Client: The target is ferrous iron transport protein A from Bacillota: MQSLQIPLSKLEKGESGKVRQLNISSDLRRRLLDLGCIEGTLITYLQASPANDPIAYRIRGSVLALRKDVSDQIFIVKEESL
The starting antibody Fv is: VH: QVQLQESGAEVMKPGASVKISCKATGYILADSLTEWMKQRPGGGLEYIGEIFPSLDYIYYNEKFKGKATFTADTSSNTAYMQLSSLTSEDSAVYYCARRHSGETYWGQGTTLTVSS VL: DIELTQSPATLSVTPGDSVSLSCRASQSVDDELHWYQQKSHEPPRLLIKYATDLDSGIPSRFSGSGSGTDFTLSINSVETEDFGMYFCGQGFSIPKTFGGGTKLEIK

This is the structural model for those sequences.
């Protein structure tokens, strides 16, 4: 299986990816881990905010606002959707 | 303490519209996801959709597109759901809920009765 | 839409009995299956989140198990306050969906 890790910030609307690495600050990392966001967790791009940053992502049934500096540090393998 | 207070019971005629309110306390509604559910007598729960005001994000279940409209007033920390073109099929208890860190906090429910 | 099928529809038991409630999904929901309790004239109350995790303040006699498509809610030594409706709900796929419920009633 070919897998290319990309930053979460490279997803486009409606796309999803599974987490491979969380290279984020300890504060936000703790919040994501509390939600259960670990390697293999599916993240879906929902919508950009009116100012085009942050972006709404669905993670474990919740919707989170992540700024680009955060989503640049979350690495995923993009999922192929039908 | 987190609480969701819904507006009181409504009795409406077919063809009318109704607006149900959901006032949040203990957190900032604009920065949270608010879900809306329908429960008919003796029936299970149906998910209507969700709104996250500060992200300008709204999702409607296909079954409720055109029936339900979500809005929010950040100054009053209140979410609203409008139901249009009411029929007897709309008679149900409607809940708002907050999803936060996998937890869901429910409002008390708003009973809607649609009758001639 | 992911369909959740709960069984049995009704369980009649005596306080002190131990019971298991089933929820089956039409396709995998990973661990994003939650259990709710609903008493008459009240909103649903979250019991178990993510298949196995007790919500804050829920008695330890409640437990959840399963992943993928088959999930179980267990109540060890039912107490009188446990009678009511139990629903499963999935948050894995939008639209979110709920099971039809299991009524736990006194024998």
Where is the site?

Consultant: It centres on target strand residues L46, Q47, A56, R58, V63 and A65, with R60 and G61 in a loop and helical R31 and L35 nearby. Numbering is sequential along each chain, not an antibody scheme. Every structure and effect on binding here comes from computation rather than experiment.

Client: Round one pairs heavy-chain L55I with light-chain E32Y. The leucine contacts target A56 and A65, its backbone hydrogen-bonding to Q47; the glutamate lies against target R60 and hydrogen-bonds to the G61 backbone.

Consultant: The modelled interface deteriorates sharply. No reliable placement emerges, so neither mutation can be singled out.

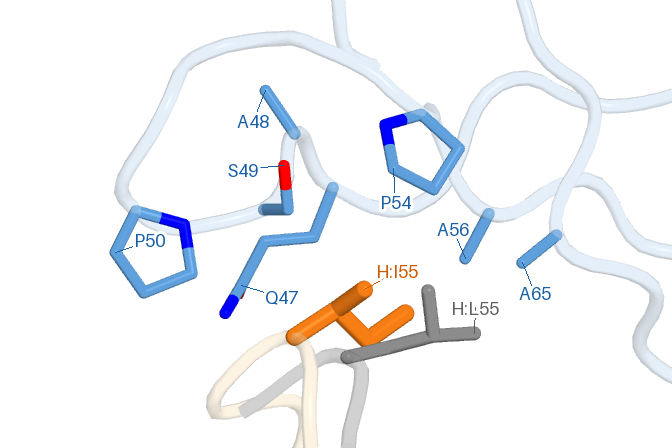
Heavy-chain L55I near target Q47, A56 and A65, with the old side chain gray, the new one orange and target residues blue. These views use one predicted model apiece and draw its polar contacts as dashes; the discussion ignores those that don't recur across predictions.

Client: What about light-chain E32Q, at that same glutamate, with heavy-chain S54Y, where serine grazes target P50?

Consultant: This is expected to be a weaker binder, and its pose is uncertain. Removing a negative charge beside target R60 could matter, as could the tyrosine's bulk.

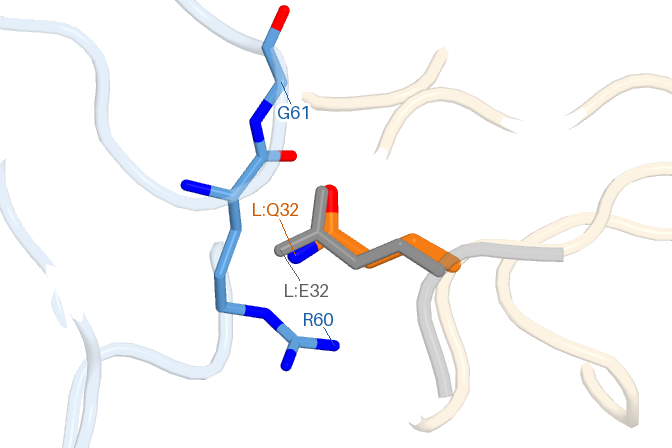
Light-chain E32Q with target R60 and G61.

Client: Next, heavy-chain L55I, beside target A56 and A65, comes with light-chain I94L, where isoleucine rests against target R58.

Consultant: The modelled interaction gets stronger, and this becomes the running best. Heavy-chain I55 keeps its contacts and adds packing against target Q47, S49 and P54, while heavy-chain F52 reaches target A65. Light-chain L94 still meets target R58. Differently branched side chains may fit more snugly, though the credit is shared.

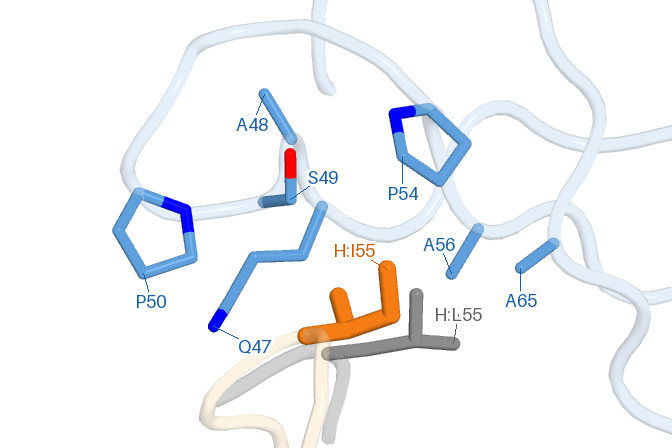
Heavy-chain L55I among target Q47, S49, P54, A56 and A65.

Client: How do heavy-chain F52I and H100F fare together? The phenylalanine covers target V63 and A65; the histidine only brushes target R31.

Consultant: The pair is expected to be a much weaker binder, with no dependable pose. Losing a flat ring over that hydrophobic patch is one possible cause, but the mutations are not separated.

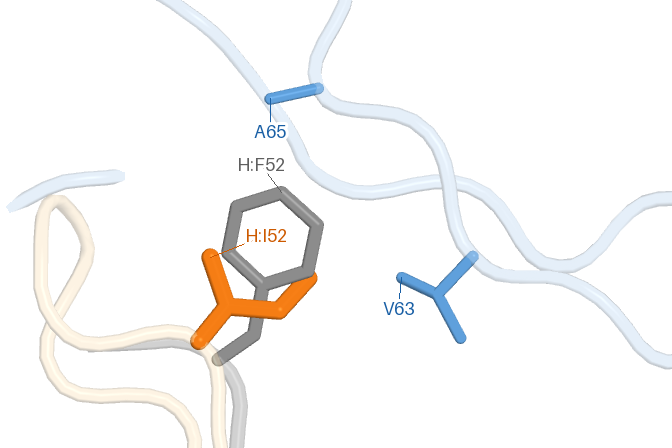
Heavy-chain F52I with target V63 and A65.

Client: And light-chain E32Y alone, replacing the glutamate that meets target R60 and G61?

Consultant: The modelled interface deteriorates. Tyrosine still lies against target R60, but the hydrogen bond to the G61 backbone disappears. Packing apparently cannot replace that bond and the negative charge, which also fits the earlier rounds at this position.

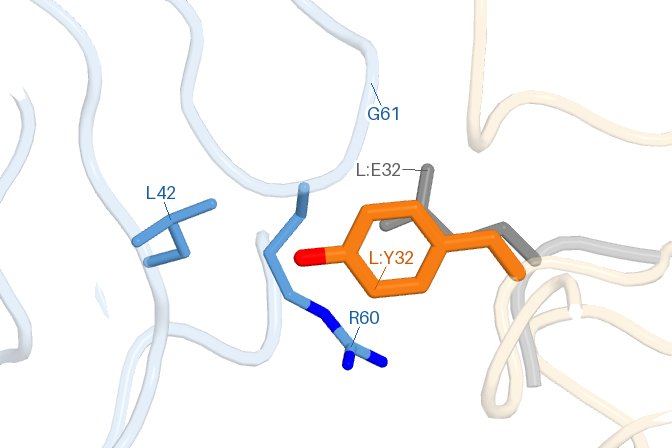
Light-chain E32Y with target L42, R60 and G61.

Client: Light-chain F92Y changes a residue with no persistent target contact. What happens?

Consultant: The modelled interaction is essentially unchanged, and the running best stays. Tyrosine makes no lasting contact either, so its hydroxyl presumably finds no partner.

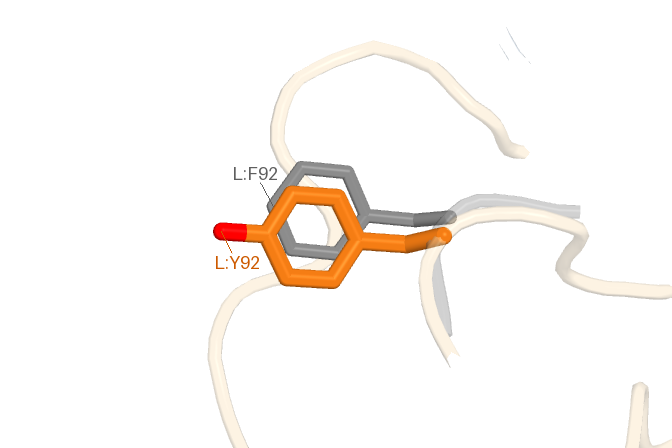
Light-chain F92Y, with no target residue close enough to draw.

Client: Then comes heavy-chain Y57M, where tyrosine leans on target L46.

Consultant: The modelled interaction gets weaker. Methionine touches target L46, Q47 and V63, so the wider contact does not explain the result. A rigid ring may suit this surface better than a flexible chain.

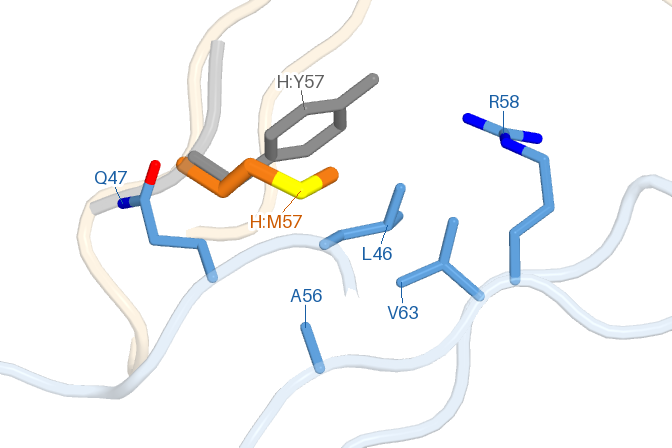
Heavy-chain Y57M with target L46, Q47, R58 and V63.

Client: Suppose heavy-chain F52W, over target V63 and A65, is combined with heavy-chain H100Y, at the fringe of target R31?

Consultant: The modelled interface deteriorates badly, and the antibody has no trustworthy placement. Larger rings might crowd the site. Both rounds altering these positions change them together, leaving the responsible one unknown.

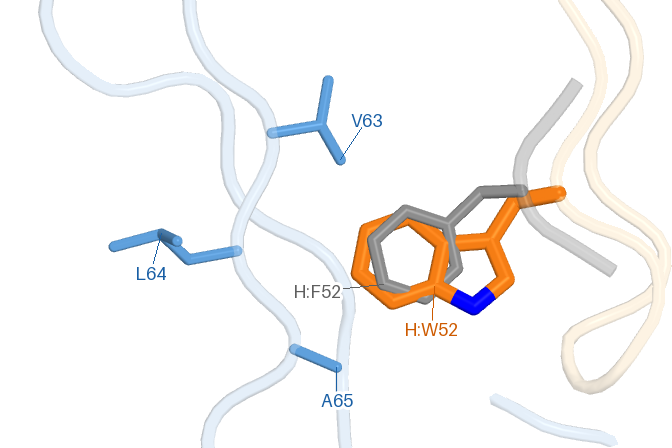
Heavy-chain F52W with target V63, L64 and A65.

Client: Another round joins heavy-chain Y57H and light-chain K96R. The tyrosine contacts target L46; the lysine hydrogen-bonds to the target G61 backbone, close to the like-charged R58.

Consultant: A far weaker binder is expected, with an unresolved pose. Histidine offers less hydrophobic surface, and arginine keeps a positive charge near target R58 while adding bulk. Either could contribute.

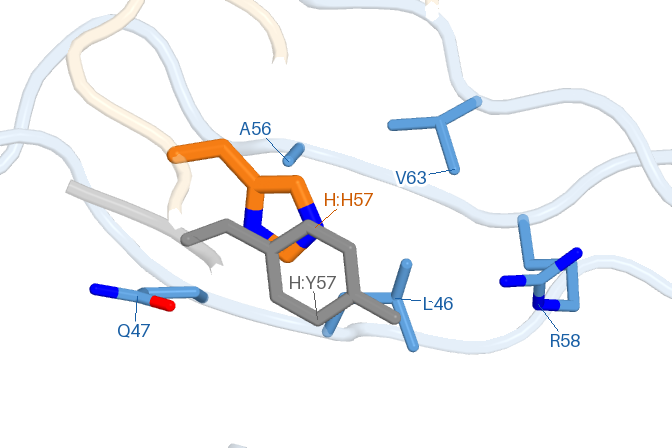
Heavy-chain Y57H with target L46, Q47, R58 and V63.

Client: What of heavy-chain E50D with light-chain D31W? The original residues form salt bridges to target R58 and R60, respectively.

Consultant: The modelled interaction gets much weaker, and no pose is convincing. Plausibly both bridges suffer, since aspartate has less reach than glutamate and tryptophan has no charge.

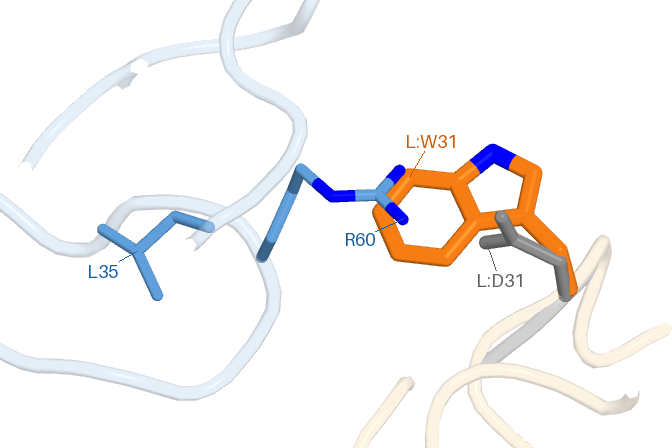
Light-chain D31W, laid onto the earlier design's pose, with target L35 and R60.

Client: Heavy-chain S101G removes a side chain that skims target R31, L35 and S62.

Consultant: The modelled interface holds about level, so the mutation is not kept. Glycine makes a backbone hydrogen bond to target S62, perhaps offset by its greater flexibility.

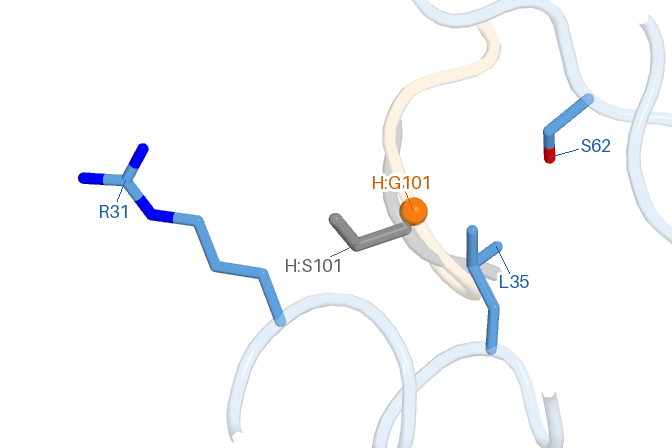
Heavy-chain S101G with target R31, L35 and S62.

Client: Now take heavy-chain H100N and light-chain G91D. The histidine makes glancing contact with target R31, and the glycine with target G61.

Consultant: The modelled interface improves, and both join the running best. Light-chain D91 sits against target G61, and heavy-chain N100 grazes target S62. However, heavy-chain I55 loses packing with target Q47 and A65, and light-chain K96 loses its hydrogen bond to target G61. Extra negative charge near the target's arginines may outweigh this, though neither mutation is isolated.

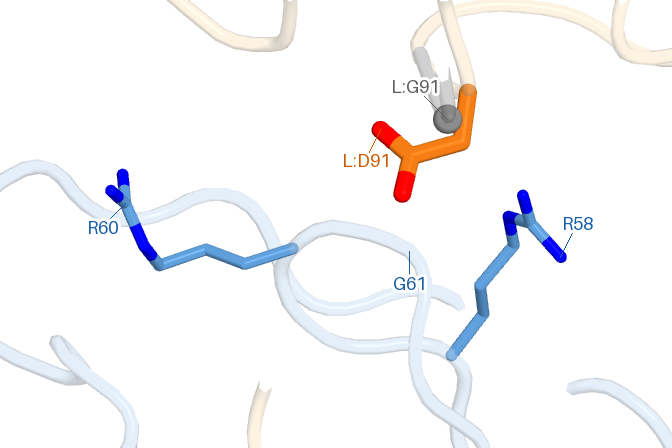
Light-chain G91D with target R58, R60 and G61.

Client: What does heavy-chain D56G do? The aspartate's backbone hydrogen-bonds to target Q47.

Consultant: It is expected to be a stronger binder and becomes the running best. Glycine retains that bond, while heavy-chain I55 picks up packing against target Q47, P54 and A65. Glycine's backbone freedom probably lets the loop settle closer.

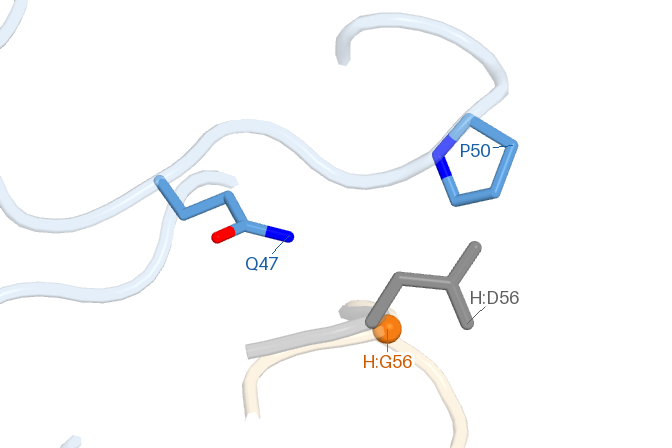
Heavy-chain D56G with target Q47 and P50.

Client: Consider heavy-chain Y57M with R99Y. Here the tyrosine touches target L46 and hydrogen-bonds to R58; the arginine touches target G61 and hydrogen-bonds to S62.

Consultant: The modelled interaction gets far weaker. Heavy-chain M57 meets target L46, Q47 and V63, and heavy-chain Y99 rests on target S62, but both hydrogen bonds are gone. That loss is a likely cause, and the methionine is already unfavorable alone in an earlier design.

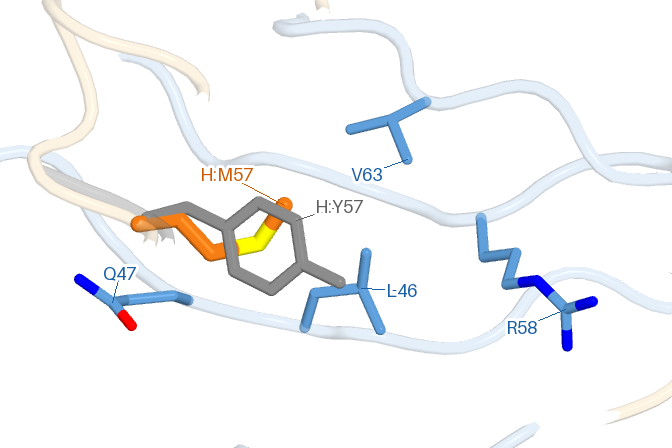
Heavy-chain Y57M with target L46, Q47, R58 and V63.

Client: And light-chain D31Y, replacing the aspartate that bridges to target R60?

Consultant: The modelled interface deteriorates severely. Tyrosine finds no stable contact, and hydrogen bonds from heavy-chain R99 to target S62 and light-chain E32 to target G61 vanish too. The salt bridge seems to steady the surrounding network.

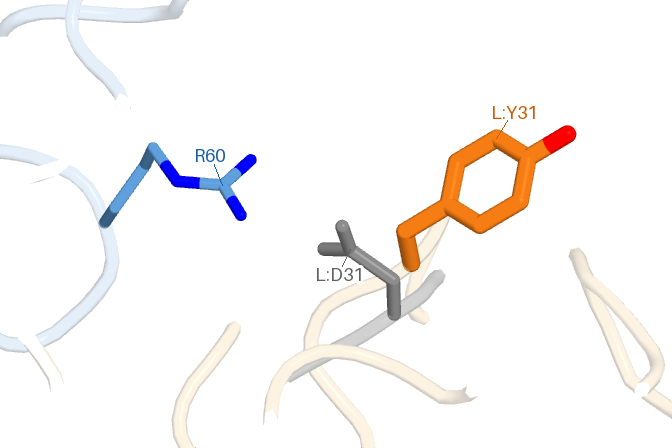
Light-chain D31Y with target R60.

Client: How about heavy-chain L33V, where leucine contacts target V63, with light-chain D31T, at that bridge to target R60?

Consultant: A weaker binder is expected. Valine still reaches target V63 and threonine hydrogen-bonds to R60, but heavy-chain E50 loses its salt bridge to target R58. Light-chain D91 and F92 gain backbone hydrogen bonds to that arginine, and heavy-chain Y57 gains contact with target Q47. These apparently cannot make up for the lost charge pairs.

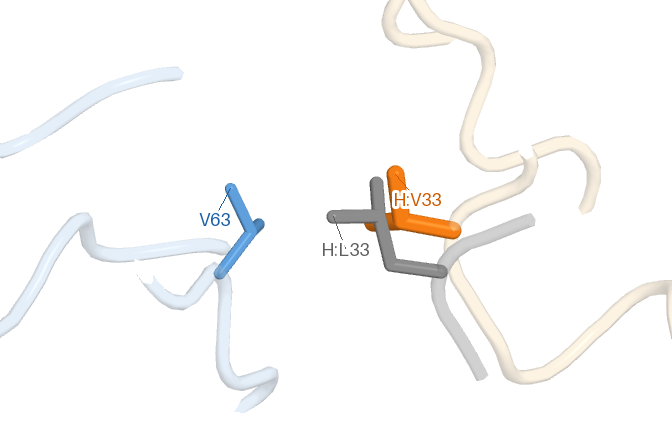
Heavy-chain L33V with target V63.

Client: Which design comes out best overall?

Consultant: The one carrying heavy-chain L55I, D56G and H100N with light-chain G91D and I94L. It is expected to be a much stronger binder than the start, with moderate confidence in the predicted interface.
Its sequence is: VH: QVQLQESGAEVMKPGASVKISCKATGYILADSLTEWMKQRPGGGLEYIGEIFPSIGYIYYNEKFKGKATFTADTSSNTAYMQLSSLTSEDSAVYYCARRNSGETYWGQGTTLTVSS VL: DIELTQSPATLSVTPGDSVSLSCRASQSVDDELHWYQQKSHEPPRLLIKYATDLDSGIPSRFSGSGSGTDFTLSINSVETEDFGMYFCGQDFSLPKTFGGGTKLEIK

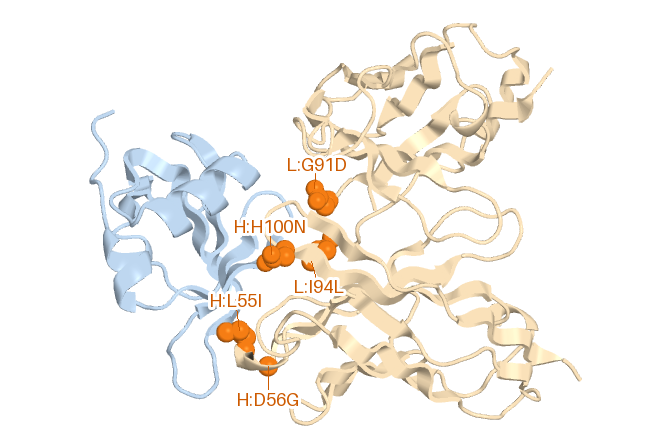
The final complex, with the target pale blue, the binder pale orange and side chains differing from the start as orange spheres.

Client: So what does this target want from a binder?

Consultant: The predictions favor acidic partners for its arginines: heavy-chain E50 for target R58, and light-chain D31 and E32 around target R60. The loop at target R60 to S62 takes hydrogen bonds from light-chain E32, Y50 and K96 and heavy-chain R99, with light-chain D91 alongside.

On the strands, they favor hydrophobic packing: heavy-chain L33 and F52 over target V63, heavy-chain I55 against target A56 and A65, and the heavy-chain Y57 ring on target L46. Glycine at heavy-chain 56 suits the backbone contact with target Q47.

They argue against aromatics at light-chain 31 or 32, methionine at heavy-chain 57, and trading salt bridges for looser contacts. Changes at heavy-chain 50, 52 and 99 also look risky, though that evidence comes only from paired mutations.